The target was an Hpt domain-containing protein from Gemmobacter.

Target sequence: MACAVIALSPREFLREDAGAISEICDRLGPDTAARVLARSIEDLALAVAAIATQVRLHDLADVQWHSRRVQKLALGLGLISLANVAGDLRRSHSDPTAFAAVCARLMRVASRSLVGLSREWVAGR

Starting nanobody, numbered sequentially along the chain: QVQLQESGGGLVQAGGSLRLSCAASGSTSDIYAMGWYRQAPGKEREFVAGIISSGETYYADSVKGRFTISRDNDTVYLQMNSLKPEDTAVYYCAASTISLLFSPSNVAYWGQGTQVTVSS

A model of the two together, with the target as the first chain:
């Protein structure tokens, strides 16, 4: 509920490290890298979805756990802005208004970060 | 806190086989992925094989078809067949809380390493 109410900023800039995925491909070769990337992107999407559910249910312990997973997966995939927002969410529990705002930003940043990656590495092949 | 203990290393002739084991102990509930890295002298530590909680397995191209990773509870095994001199390295057990075990920076816990030496 809280994650859905904050409007997107049209000037928000996403920071990415394009080298992270290149490094995965270089270390593992193309076939293994594709499978690892698909799994990791799906795990990231599931962790983000779990946060939305847990916020609706007011279960802050589970939100902390899933936010840590989002942060680590995002960093590994080079999604710097997403990792930073996940870190911010973990630190915002003391102010409900701030928490709601960060959660909404997390959902917006995750959606923008994942749509292209999911098309390239998960959907259709 | 998790501890990883490797065993099964040793000296073997080219074409031979070895089976490595890695037992995880301690607070293992958050481990999502386990696997193996190796480091040859003068080279960087490189990913060899990994297995995630769903049972899905991943291999570096250089070992596909020769190595098999498997898991039984908190113990992970690496069956190494058709060994070559270039497989000579210290093999490290690795565990991660995420599926991105392939990069050393995503490894949460390392074992002490076990030496594998393949003579020609």
């Amino acid at each position: 509920m809280a994650c859905a109410v904050i409007a997107l900023s049209p000037r928000e800039f996403l920071r990415e490290d394009a080298g992270a995925i290149s490094e995965i491909c270089d270390r593992l070769g193309p076939d293994t890298a594709a499978r690892v990337l698909a799994r990791s992107i799906e795990d990231l999407a599931l962790a983000v979805a779990a946060i939305a559910t847990q916020v609706r249910l007011h279960d802050l312990a589970d939100v902390q756990w899933h936010s840590r997973r989002v942060q680590k997966l995002a960093l590994g995939l080079g999604l710097i802005s997403l990792a930073n927002v996940a870190g911010d969410l973990r630190r915002s529990h003391s102010d409900p208004t701030a928490f709601a705002a960060v959660c909404a930003r997390l959902m917006r940043v995750a959606s923008r970060s994942l749509v292209g990656l999911s098309r390239e590495w998960v959907a259709g092949r | 806190q998790v501890q990883l203990q490797e065993s099964g290393g040793g000296l073997v002739q080219a074409g031979g086989s070895l089976r490595l084991s890695c037992a995880a102990s301690g607070s293992t509930s958050d481990i999502y992925a386990m696997g193996w890295y190796r480091q040859a002298p003068g080279k960087e530590r490189e990913f060899v094989a990994g297995i995630i909680s769903s049972g899905e397995t991943y291999y570096a191209d250089s070992v596909k078809g020769r190595f098999t990773i498997s898991r039984d509870n908190d113990t992970v095994y690496l069956q190494m067949n058709s060994l070559k001199p270039e497989d000579t390295a210290v093999y490290y057990c690795a565990a991660s809380t995420i599926s991105l075990l392939f990069s050393p920076s995503n490894v949460a816990y390392w074992g002490q390493g076990t030496q594998v030496t393949v003579s020609s």

All structures and effects described here were computed, and none was measured in an experiment.

The first variant combined I52W in CDR2 with N106G in CDR3 and was expected to be a much weaker binder than the starting nanobody. I52 had rested against the target's R39, while N106 only grazed the target's K72 and G76. The variant could not be placed reliably on the target, so neither mutation could be singled out.

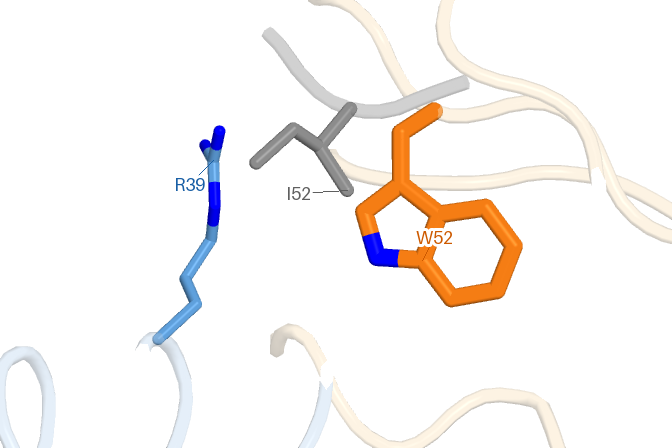
I52W near the target's R39, with the old side chain in gray, the new one in orange and target residues in blue. Throughout, dashed lines are the polar contacts of just the one model drawn; the discussion ignores those that don't recur across predictions.

I52W alone was also expected to bind far more weakly. The tryptophan lost isoleucine's packing against the target's R39 and found no lasting contact, which suggested that the large ring was poorly accommodated in this sequence.

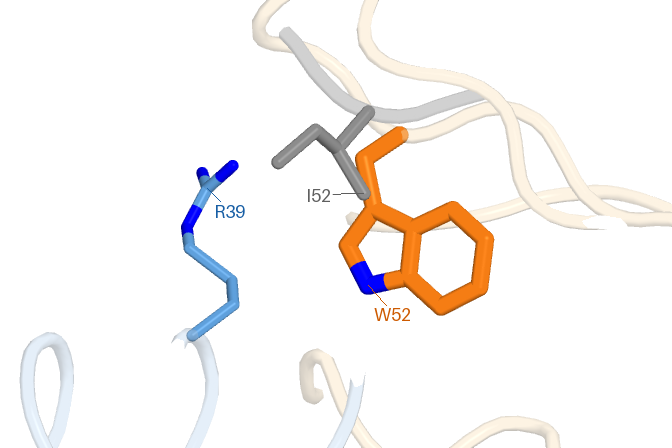
I52W and the target's R39.

With S54E in CDR2, predicted binding was essentially unchanged, and the starting nanobody remained the parent sequence. Glutamate could in principle pair with the target's R39, but like the serine it only brushed that residue.

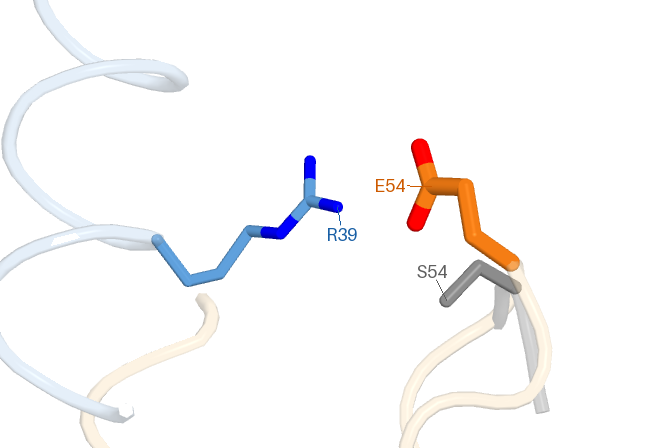
S54E and the target's R39.

T97K in CDR3 was expected to give a much weaker binder. T97 had hydrogen-bonded to the target's K72 and, through its backbone, to R69. The lysine kept neither bond, plausibly because its positive charge was unwelcome beside these basic residues. New packing of the binder's Y32 against the target's R69 did not compensate.

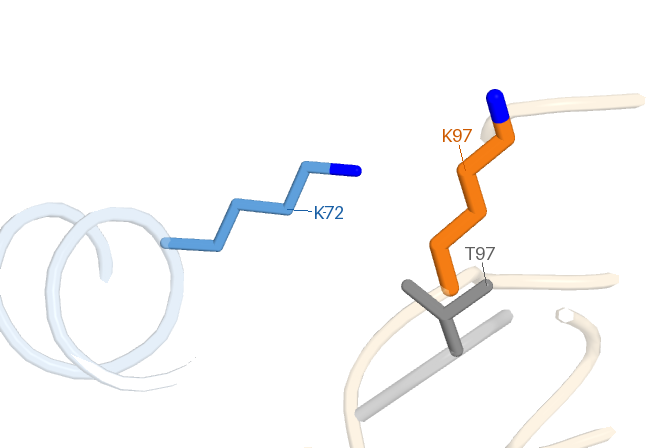
T97K and the target's K72.

Combining D30E, S54G, Y58A and L100F lowered the expected binding sharply. In CDR1, position 30 lost its hydrogen bond to the target's W65, while position 54 stayed marginal. Y58 had covered the target's T32, R35 and V36, whereas alanine touched L28 instead. L100 had sat against the target's S40, L73, G76 and L77, but phenylalanine met I24 and G76. Any of these losses could have contributed.

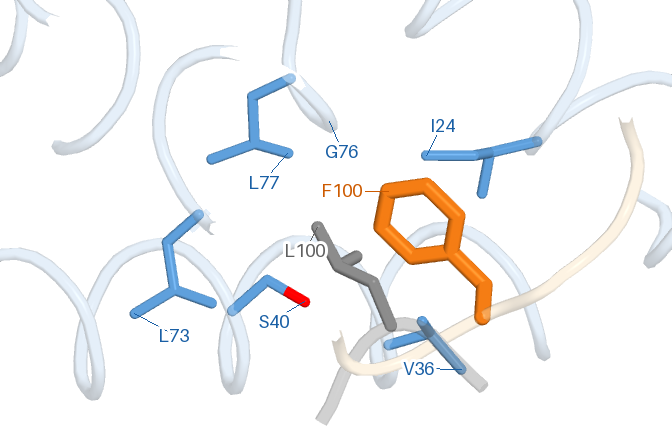
L100F among the target's I24, V36, S40, L73, G76 and L77.

A variant carrying E56L, Y58P, L100F and F102I was expected to be a far weaker binder, and it had no dependable binding pose. It removed the charge that E56 had paired with the target's R35 and R39, and put a backbone-restricting proline into CDR2. It also altered both L100 and F102, the latter of which had covered the target's I24, L28 and V36.

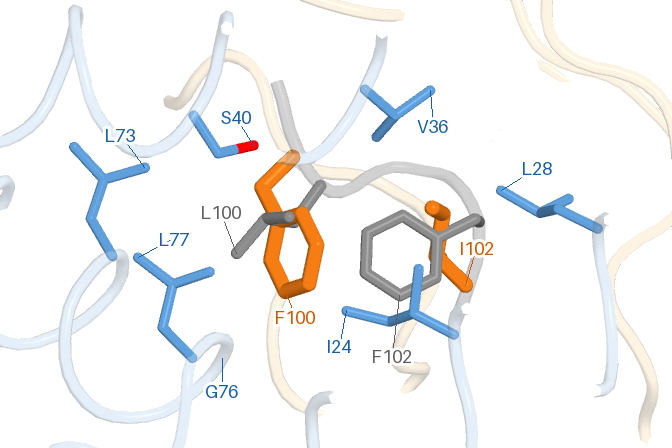
L100F and F102I with the target's I24, L28, V36, L73 and L77.

Y59E in CDR2 together with P104N in CDR3 was expected to weaken binding. The backbone hydrogen bond from position 59 to the target's T32 faded to a glancing contact, and position 104 lost its light touch on the target's R27. The binder's F102 gained a backbone hydrogen bond to R27, apparently too little to offset the changes.

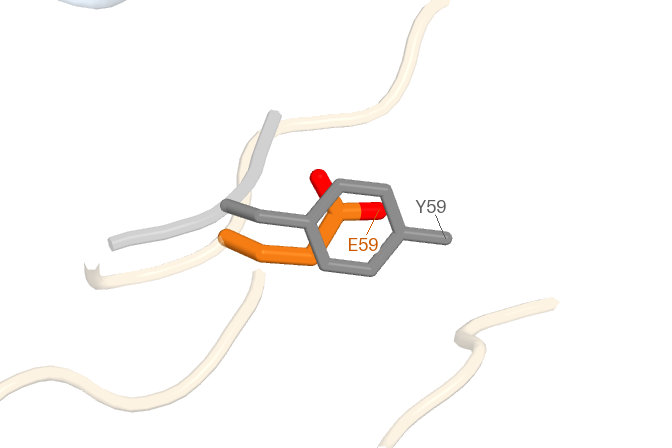
Y59E, with no target residue close enough to be drawn.

The combination of S54E, Y59D, F102I and P104L was expected to be a stronger binder and became the parent sequence. This time E54 formed a salt bridge with the target's R39. I102 lay against the target's I24, R27 and L28, giving up V36, while D59 made only faint contact and L104 none that lasted. In the binder's framework, D61 gained a backbone-to-backbone hydrogen bond with the target's R27 and packed against L28, and K64 bonded to the L28 backbone.

Meanwhile, the binder's D30, Y32 and S99 lost hydrogen bonds to the target's W65, D43 and S40, respectively. The nanobody seemed to have settled toward R27 and L28. No single mutation could be credited, especially since S54E alone had made no difference.

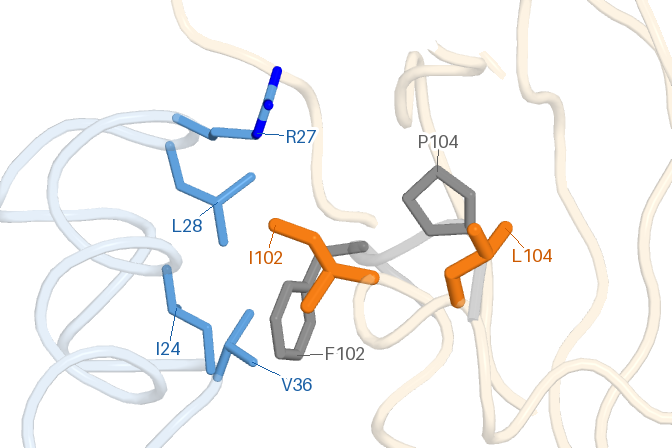
F102I and P104L with the target's I24, R27, L28 and V36.

On this new parent sequence, L100I was expected to produce a much weaker binder. Leucine had packed against the target's G76 and L77, and with isoleucine no reliable pose emerged. The two are equally large and similarly hydrophobic, so shape was the likely problem: isoleucine branches next to the backbone and may not have fitted the same space.

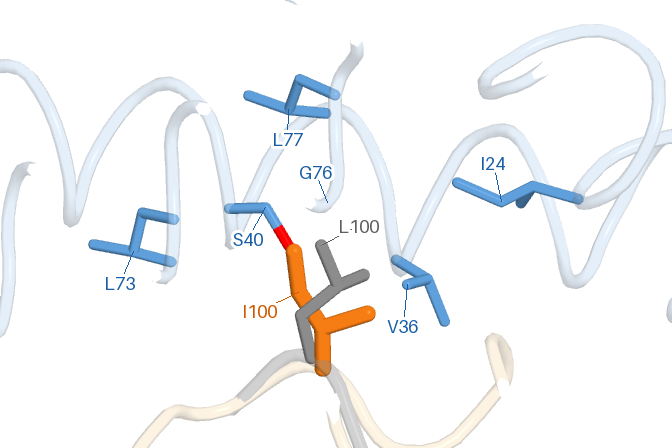
L100I among the target's I24, V36, S40, L73, G76 and L77.

I52W, tried in this background, was expected to strengthen binding and was carried forward. I52 now scarcely reached the target's R39, whereas tryptophan packed against both V36 and R39. A flat aromatic ring suits a valine neighbor and can lie along an arginine side chain. The binder's L100 also regained the target's S40, although E56 lost its salt bridge to R39 and Y58 came away from T32 and R35. The same mutation had been very unfavorable in the starting nanobody, so the intervening changes had presumably made room for it.

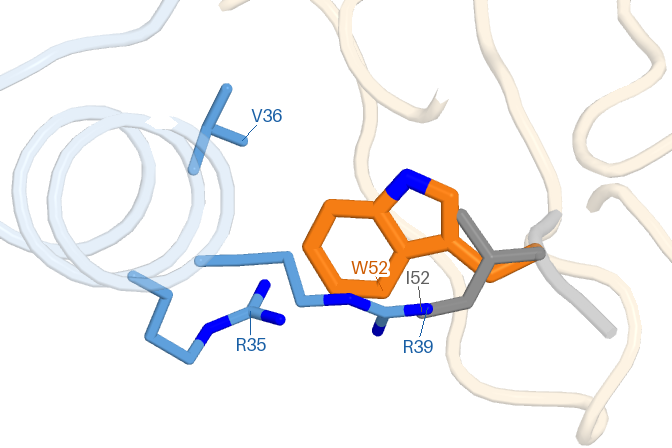
I52W with the target's R35, V36 and R39.

Shrinking that residue with W52T gave an expected weaker binder. Threonine held on to neither V36 nor R39 of the target, even though the binder's E56 recovered its salt bridge to R39. In this background, the ring's packing appeared to be worth more than that ion pair.

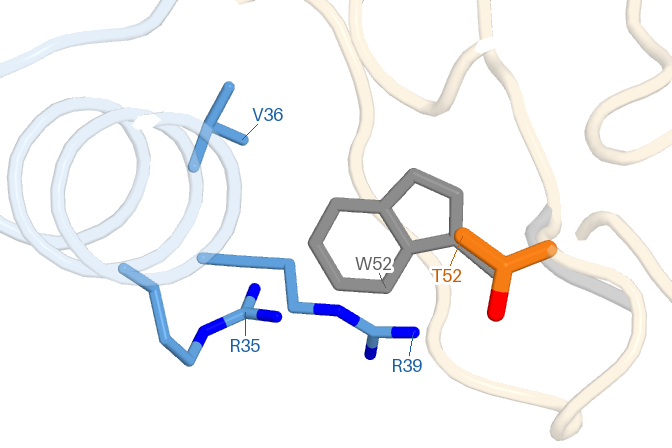
W52T with the target's R35, V36 and R39.

Y58H, D59Y, I98Y and S99H together were expected to bind much more weakly, and the complex could not be modelled with confidence. Y58 had packed on the target's V36, I98 had lain against R69, K72 and L73, and S99 had hydrogen-bonded to D43, while D59 was peripheral. Two adjacent rings may have crowded CDR3, though that was not tested separately.

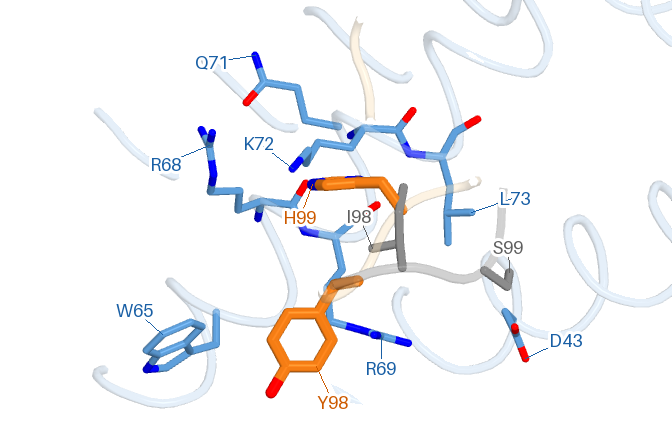
I98Y and S99H, laid onto the parent sequence's pose, with the target's D43, W65, R69, K72 and L73.

Expected binding also fell steeply with E54L, S99A, I102R and S103G, again without a trustworthy pose. This variant removed the groups that had bonded to the target's R39 and D43. It also put a positive charge where I102 had packed against the target's I24, R27 and L28, a poor chemical match for two hydrophobic residues and an arginine.

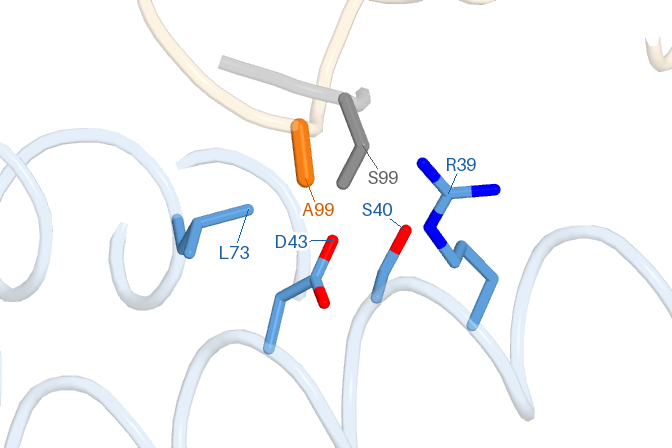
S99A, laid onto the parent sequence's pose, with the target's R39, S40, D43 and L73.

S103G alone was expected to bind about as well as the parent sequence and was not kept. Its slight contact with the target's G76 disappeared, as did the contacts between the binder's N106 and the target's K72. These seemed dispensable, and the previous variant's decline more likely came from its other mutations.

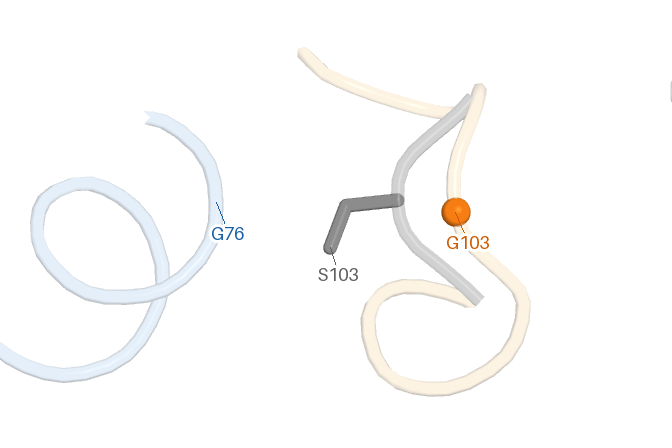
S103G and the target's G76.

Pairing Y32S in CDR1 with N106G was expected to make a stronger binder, and this became the parent sequence. Y32 had by then been packing against and hydrogen-bonding to the target's R39, and N106 had packed on K72 and bonded to its backbone. Both sets of contacts largely vanished, while the binder's S99 gained packing against R39. Smaller side chains may have let CDR3 settle better, but the contacts did not really explain the gain.

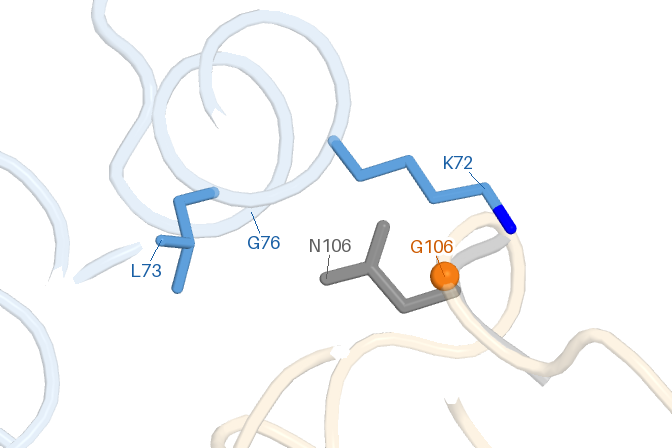
N106G with the target's K72, L73 and G76.

D30L with I98L was expected to be a weaker binder. Position 30 lost its packing against the target's W65, while L98 touched the same R69, K72 and L73 as I98 had. The lost W65 contact was the visible difference, although a subtler misfit at 98 could not be excluded.

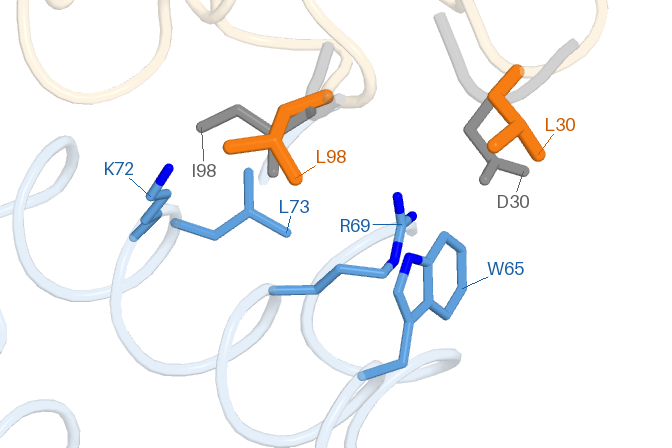
I98L and D30L with the target's W65, R69, K72 and L73.

For W52T, E56N, L100G and I102V, the expectation was far weaker binding, with no credible pose. The variant cut back three hydrophobic side chains that had covered the target's I24, L28, V36 and L77, and removed the charge paired with R35. W52T had already been unfavorable alone, and the others probably added to the loss.

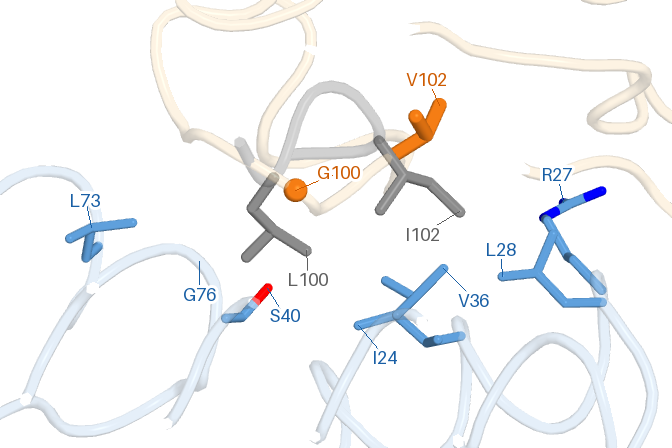
L100G and I102V with the target's I24, R27, L28, V36, S40 and G76.

T57I, D59T, S99G and I102V likewise gave an expected much weaker binder that could not be positioned reliably. Glycine lacked the hydroxyl with which S99 had met the target's D43, and valine offered less surface to I24, R27 and L28. T57 had bonded to the target's R35 through its backbone, so the effect of isoleucine there was harder to judge.

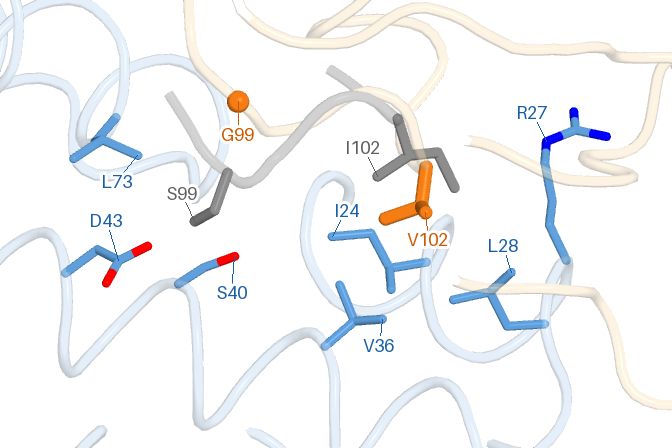
I102V and S99G with the target's I24, R27, L28, S40 and D43.

The best design overall carried Y32S, I52W, S54E, Y59D, F102I, P104L and N106G. It was expected to be a much stronger binder than the starting nanobody, with a confidently predicted interface.

Final sequence: QVQLQESGGGLVQAGGSLRLSCAASGSTSDISAMGWYRQAPGKEREFVAGIWSEGETYDADSVKGRFTISRDNDTVYLQMNSLKPEDTAVYYCAASTISLLISLSGVAYWGQGTQVTVSS

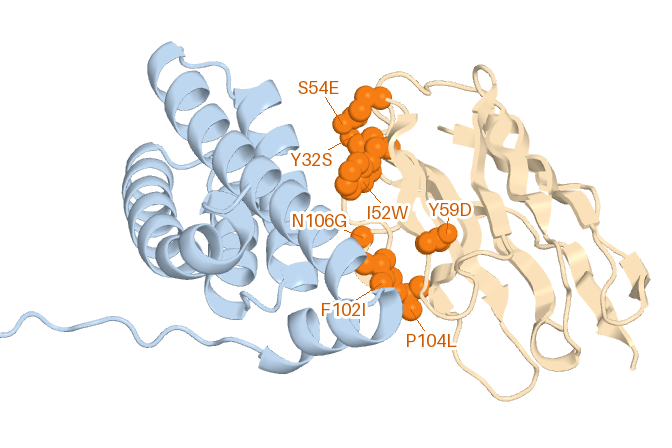
The whole final complex, with the target in pale blue, the binder in pale orange and the side chains that differ from the start as orange spheres.

For this target, the predictions favored a hydrophobic CDR3: I98 against the target's R69, K72 and L73, leucine specifically at 100 against S40, G76 and L77, and I102 against I24, R27 and L28. Between them, the small polar S99 bonded to the target's D43. In CDR2 they favored aromatic W52 and Y58 over the target's V36, with acidic E54 and E56 facing R39 and R35 and the backbone of T57 bonded to R35. The tryptophan helped only after the changes at 54, 59, 102 and 104.

At the edges, the binder's D30 met the target's W65, and framework residues E46, F47, D61 and K64 held the target's R27, L28 and T32, with E46 forming a salt bridge to R27. Small residues at binder positions 32 and 106 were favored as a pair. The predictions argued against lysine at 97, isoleucine at 100, threonine at 52, and changing several of the main contact residues at once.